Student: The target is 8-oxo-dGTP diphosphatase from Halobacteriovorax: MVTPVSIVILIRSIEKGSLELWMQERVEDGPLNGLLEFPGGKIEAGEDSHQAARREFLEEASVSLSKTFLFKIKTHTYKDRSVCLFVHFAQGDDVSPANGQWFKFNFNEMSLPYKERLPEVNYEIIDDLLNYIDRHQRAGMLENIWAQKS

The starting minibinder is: MDFFDFFDFDPFDKIFELLDEDNLDNLDEIFDALMDFLDLVFPKYNQTKKEFDKALTKGFEIFEKKLDKSPLPPGWKKLIKKSFKQAIKQLRQ

Backbone model:
Amino acid sequence: MVTPVSIVILIRSIEKGSLELWMQERVEDGPLNGLLEFPGGKIEAGEDSHQAARREFLEEASVSLSKTFLFKIKTHTYKDRSVCLFVHFAQGDDVSPANGQWFKFNFNEMSLPYKERLPEVNYEIIDDLLNYIDRHQRAGMLENIWAQKS
Amino acid sequence: MDFFDFFDFDPFDKIFELLDEDNLDNLDEIFDALMDFLDLVFPKYNQTKKEFDKALTKGFEIFEKKLDKSPLPPGWKKLIKKSFKQAIKQLRQ
């Protein structure tokens, strides 16, 4: 059985060589407690992935996001269950979320500063985001996405 | 080059052949193919918004037809259509 899940990568800034993202600590009974993750949760019946992304972000980080951009689908298996992640980003340079922190990633360092706290699937997602940004900046599309902010 | 000549061949050919009812792993690649199509269309947006919108609509119609023929469960087809349609809508603004 595969569960559809939406997550949101809230981006504070994109600068040459770096990316600043919002993350929260995972709370559970077990070995994953305290690891960093992106806000998100199960897509409910009748929702699209963007609706679920915004609803979960409001529930977990206390902010209503107006736009989320789906950039990646990622299927991942945990033990005996699988999830299909609908991965979105949103611009957060004028947003004050709760229940988390801003984390800076330098593209030249291969994101090792948080390796003990960041699960492998979230490293893959951050790499996918970097590839998406690089691809669309080279194509001239990323400015169009950000320009729609105002 | 005419945007509409671009869809005389199937831009999503073979990618849907990898799907089956028990394996969603290739959904990543199907979404990436849609994004690749958008990259090809997007650099021509400065010509007219109307031509861009028309190319997106036609490309997504081809995508939906392929998805409808796929072995995915109906609930997944509905979720993918709604989510990907919204993703394209946000890029058209």

Tutor: All structures and binding effects here are computed, not measured, and may be mistaken.

Student: In the first round, does the binder's Leu79Ala+Lys82Arg give stronger binding, weaker binding or no change?

Tutor: Much weaker, by prediction. Leu79 packs against the target's Pro4, Ile43, Asp48 and Phe86, while Lys82 hydrogen-bonds to the target's Gly46 backbone. The variant cannot be placed reliably. Alanine probably leaves a hydrophobic gap, though either substitution could be responsible.

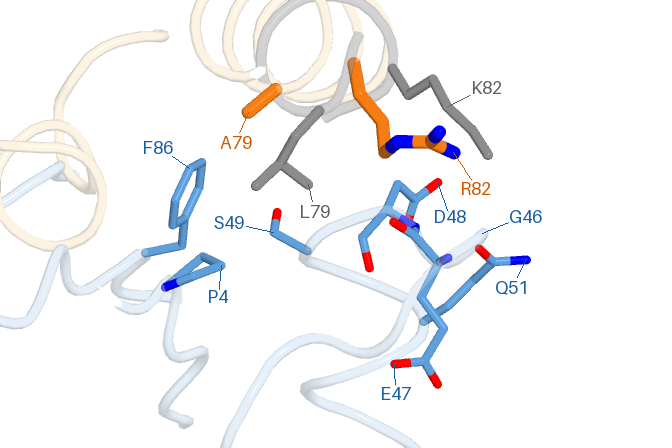
Leu79Ala+Lys82Arg laid onto the earlier pose, with old side chains gray, new ones orange, and target residues including Pro4, Gly46 and Phe86 blue. Only one of the repeated predictions is pictured each time, with dashes for its possible hydrogen bonds; a bond that most other predictions lack is treated as absent in the text.

Student: Is Phe31Tyr+Phe42Tyr affinity-enhancing, affinity-reducing or neutral?

Tutor: Strongly affinity-reducing in the model, with a different pose. Tyr31 keeps phenylalanine's packing on target residues Leu70 to Ile73 and adds a hydrogen bond to the Leu70 backbone. Position 42 moves from the target's Met141 to Arg135, His136 and Ala139. These contacts alone don't explain the loss.

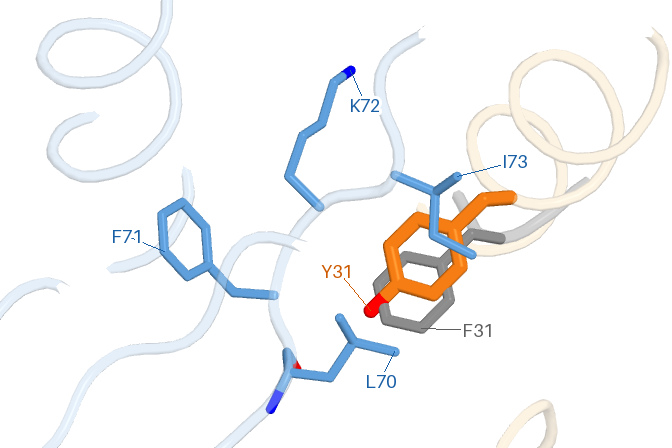
Phe31Tyr beside target residues Leu70 to Ile73.

Student: Could Phe42Trp+Leu91Phe weaken the interaction?

Tutor: Yes, it is predicted to. Trp42 still rests on the target's Met141 and gains a hydrogen bond to its backbone, while position 91 makes no lasting contact before or after. The pose changes, perhaps to accommodate the bulkier rings.

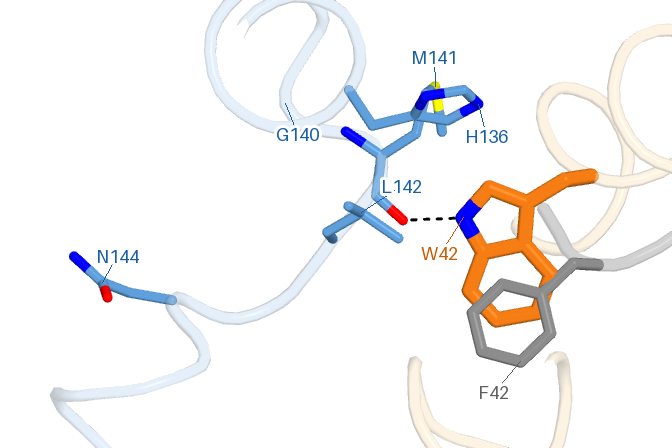
Phe42Trp near the target's His136, Met141 and Asn144.

Student: Does Asp39Ile+Gln86Lys damage the interface?

Tutor: No, predicted binding benefits, and this becomes the running best. Position 39, in the binder's second helix, trades a salt bridge with the target's Arg135 for packing on His136. In the fourth helix, Lys86 keeps glutamine's contact with the target's His50 and adds a salt bridge to Asp48, despite the positive Arg54 nearby. The nonpolar contact, the new charge pair or both may help.

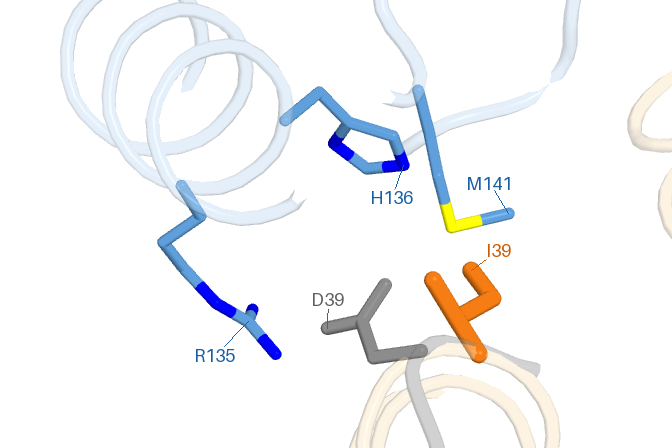
Asp39Ile with the target's Arg135, His136 and Met141.

Student: What is the verdict on Asp25Lys+Phe42Tyr: tighter, looser or the same?

Tutor: Far looser, as computed. Position 25 only grazes the target's Thr75 either way. Phe42 has no stable contact in the running best, whereas Tyr42 meets the target's Met141 and hydrogen-bonds to Asn144 in a different pose. Every variant enlarging Phe42 has docked differently, which casts suspicion on extra bulk there without isolating it.

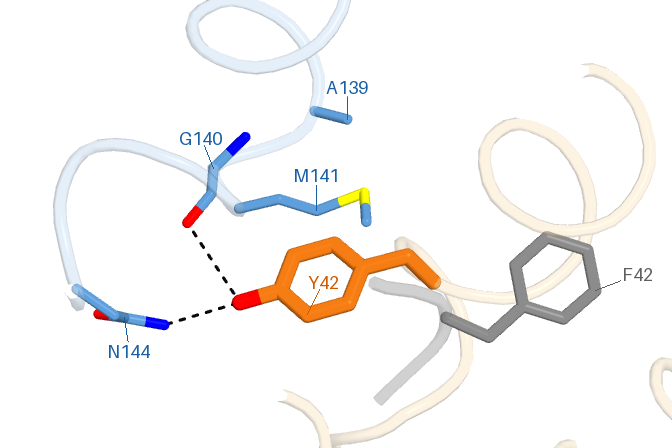
Phe42Tyr near the target's Met141 and Asn144, with the old binder laid onto the new pose.

Student: Where does Asp28Glu+Leu91Gln fall: stronger, weaker or unchanged?

Tutor: Stronger in the prediction, making it the running best. Glu28 keeps aspartate's packing on the target's Ile73 and, one carbon longer, reaches Lys72 for a salt bridge. Leu91 only brushed the target, but Gln91 hydrogen-bonds to its Tyr132 and His136. Both substitutions plausibly supply partners for polar groups. The binder's Leu24 also gains packing on target Cys84, and its Asp25 a hydrogen bond to target Thr75.

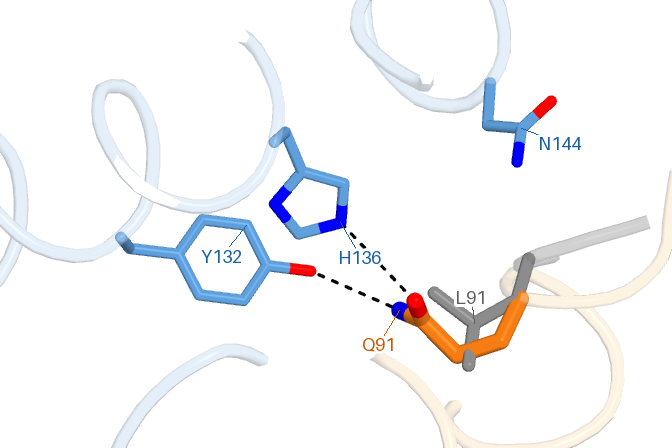
Leu91Gln with the target's Tyr132, His136 and Asn144.

Student: How would you classify Lys86Asn+Gln90Leu?

Tutor: Affinity-reducing, by prediction. Asn86 still touches the target's His50 but loses the salt bridge to Asp48. Leu90 packs on the target's Lys67 and Phe69, yet cannot make glutamine's hydrogen bond to the Thr68 backbone. Losing two polar links probably outweighs that packing.

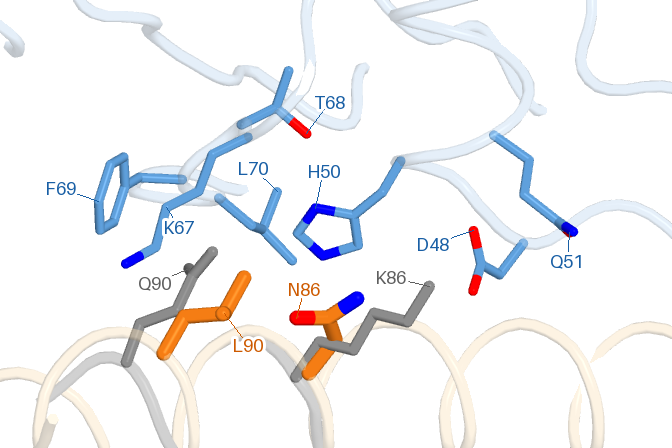
Lys86Asn+Gln90Leu with target residues including Asp48, His50, Thr68 and Phe69.

Student: Might Leu38Ile+Lys82Arg weaken binding?

Tutor: Yes, predicted binding drops sharply. Position 38 goes from no stable contact to skimming the target's His136, and Arg82 loses lysine's contacts with the target's Gly46 and Asp48. The binder shifts, engaging through residues near its N-terminus while losing its bonds to the target's Met1, Val2 and Thr75. Arginine's broader tip may fit poorly, since both variants carrying it fare badly, though neither tests it alone.

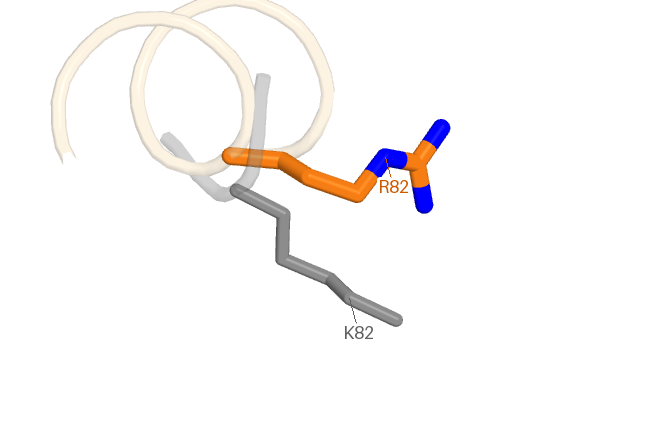
Lys82Arg with the old binder laid onto the new pose, where no target residue is near enough to draw.

Student: Can you tell me whether Pro43Leu+Leu79Glu harms the interface?

Tutor: Yes, binding is expected to suffer greatly. Pro43 lightly touches the target's Met141, while Leu43 packs on its Ala139 in a shifted pose. Glu79 loses all of leucine's packing. A carboxylate likely suits neither the target's hydrophobic Pro4, Ile43 and Phe86 nor its negative Asp48, although replacing proline may also reshape the binder.

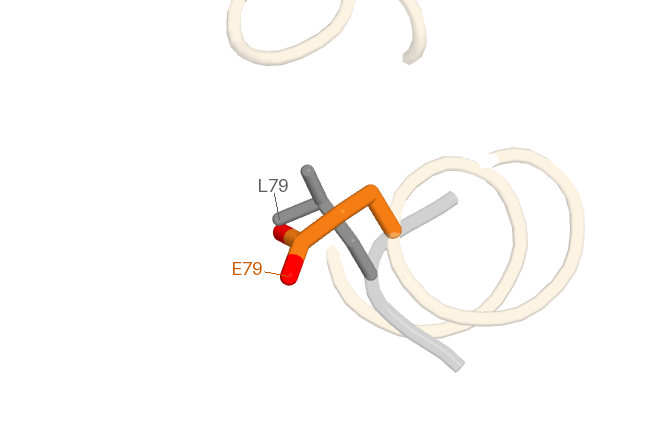
Leu79Glu with the old binder laid onto the new pose, and no target residue within drawing range.

Student: Tighter, looser or the same for Glu21Gln+Asp25Lys?

Tutor: Much looser in the model. Glu21, in a binder loop, pairs backbone to backbone with the target's Val2, whereas Gln21 bonds to the target's Asp80 and Ser82 in another pose. Lys25 loses the hydrogen bond to target Thr75. Lysine cannot accept that bond as aspartate can, which may contribute.

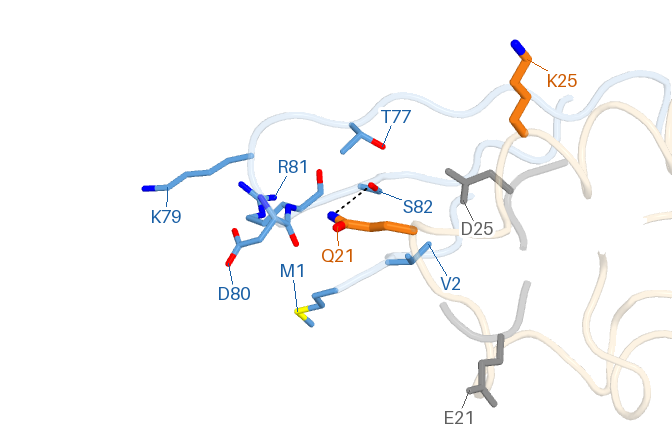
Glu21Gln+Asp25Lys near the target's Val2, Asp80 and Ser82, with the old binder laid onto the new pose.

Student: Which bin takes Glu21Lys+Phe31Tyr: stronger, weaker or no change?

Tutor: Essentially no predicted change, so the running best stays. Lys21 preserves the pairing with the target's Val2, which uses only backbone atoms. Tyr31 again keeps its packing and bonds to the target's Leu70 backbone. Tyrosine seems tolerated here, pointing toward Phe42Tyr as the trouble in round two.

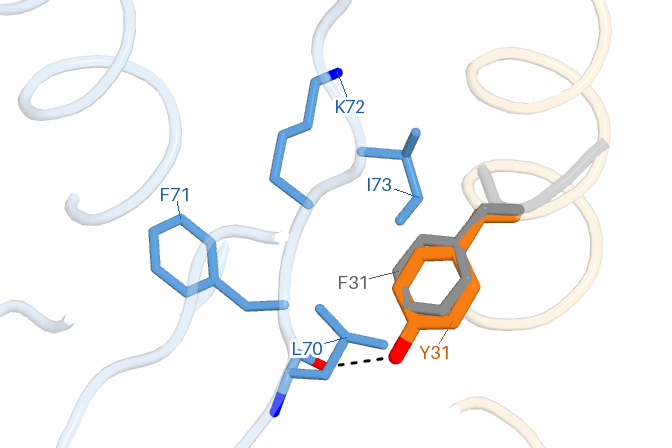
Phe31Tyr against the target's Leu70, Phe71, Lys72 and Ile73.

Student: Does Ile39Val+Gln91Glu enhance affinity, reduce it or leave it alone?

Tutor: It greatly reduces computed affinity, and the pose changes. In the running best, Ile39 packs on the target's Tyr132, Arg135 and His136, but the smaller valine reaches only Arg135. Glu91 loses both of glutamine's hydrogen bonds, perhaps because it is charged and lacks the amide's donor. Both substitutions disturb one patch, so blame is hard to divide.

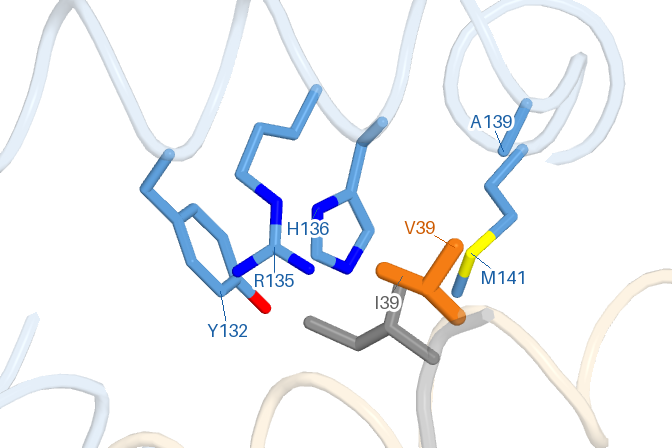
Ile39Val with target residues including Tyr132, Arg135 and His136.

Student: Could Leu24Asn+Gln91Lys loosen the complex?

Tutor: Yes, substantially, according to the prediction. Leu24 packs on the target's Val2 and Cys84, whereas the polar Asn24 touches Thr75 instead. Lys91 loses the bonds to the target's Tyr132 and His136, and the binder shifts. Asparagine is probably a poor match for leucine's nonpolar site, and neither charge tried at 91 reproduces glutamine's contacts.

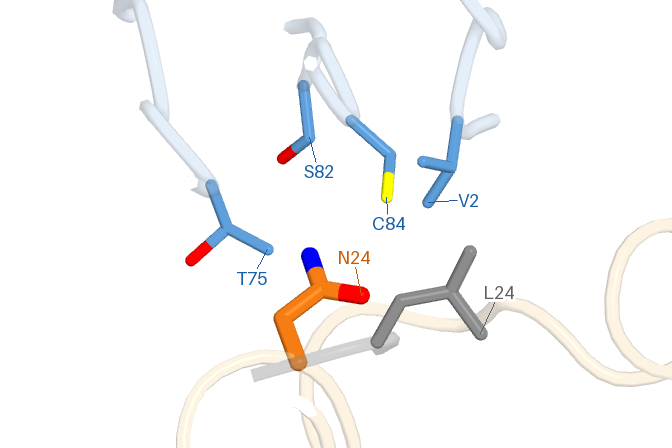
Leu24Asn near the target's Val2, Thr75 and Cys84.

Student: Is Lys86Ser+Gln93Met damaging to the interface?

Tutor: Yes, modelled binding suffers. Ser86 hydrogen-bonds to the target's His50 but gives up the Asp48 salt bridge, and the binder's Lys82 loses its bond to target Gly46. Met93 drops glutamine's faint contact with target Asn144. Both variants replacing Lys86 with a short neutral residue fare worse, suggesting its charge and reach matter.

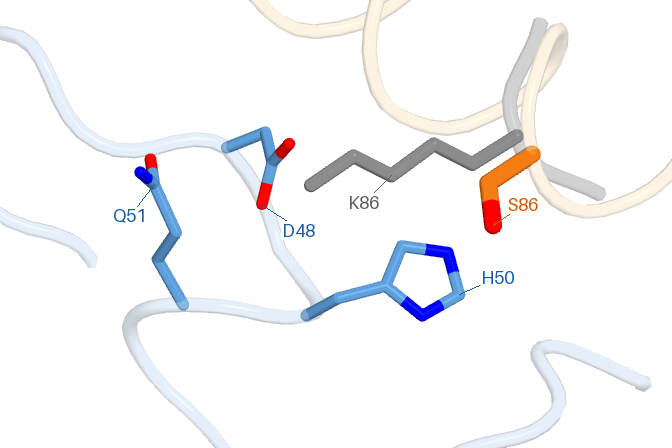
Lys86Ser with the target's Asp48, His50 and Gln51.

Student: And your verdict on Glu21Arg+Ser83Asn?

Tutor: Far looser by prediction, in a different pose. Arg21 only skims the target's Met1, Val2 and Ser82, without the backbone pairing. The binder's Ser83 hydrogen-bonds to the side chain and backbone of target Ser49 and packs on Phe86, but Asn83 keeps none of this. Since position 21 tolerates lysine, crowding at 83 seems the likelier cause, though it is not isolated.

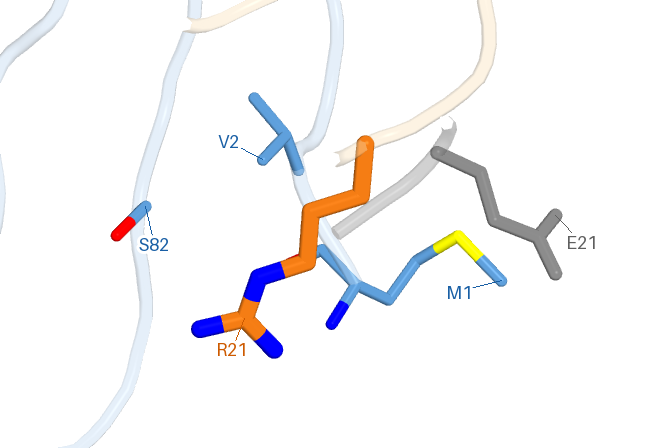
Glu21Arg near the target's Met1, Val2 and Ser82.

Student: Which design is best overall?

Tutor: The one from round six, carrying Asp28Glu+Asp39Ile+Gln86Lys+Leu91Gln. It is predicted to bind far better than the start, with a confidently modelled interface: MDFFDFFDFDPFDKIFELLDEDNLDNLEEIFDALMDFLILVFPKYNQTKKEFDKALTKGFEIFEKKLDKSPLPPGWKKLIKKSFKKAIKQQRQ

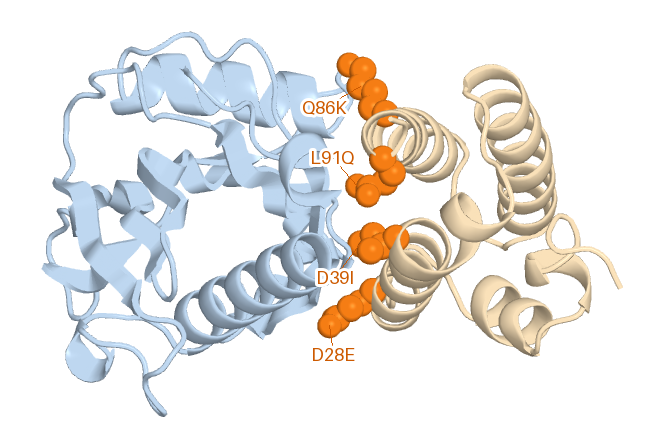
The final complex, with the target pale blue, the binder pale orange and side chains that differ from the start as orange spheres.

Student: What does this target want from a binder?

Tutor: The predictions favor two helices laying hydrophobic side chains on its strands. The binder's Leu24, Trp76 and Leu79 cover the target's Val2, Pro4, Cys84 and Phe86, while the binder's Leu27, Phe31, Phe84 and Ala87 cover the target's Leu70 to Ile73.

Around that core, they favor acids at binder positions 28 and 32 facing target Lys72, and at 36 facing Arg135. Lysines at 82 and 86 suit the target's Gly46 and Asp48. Binder Asp25, Ser83 and Gln90 supply hydrogen bonds, while Ile39 and a neutral Gln91 engage the target's Tyr132 and His136.

They disfavor shrinking or charging Leu79, making Leu24 polar, enlarging Phe42 or Ser83, charging position 91, shortening Lys86, and placing arginine at 82 or lysine at 25. Because the substitutions come in pairs, each of these lessons remains an inference.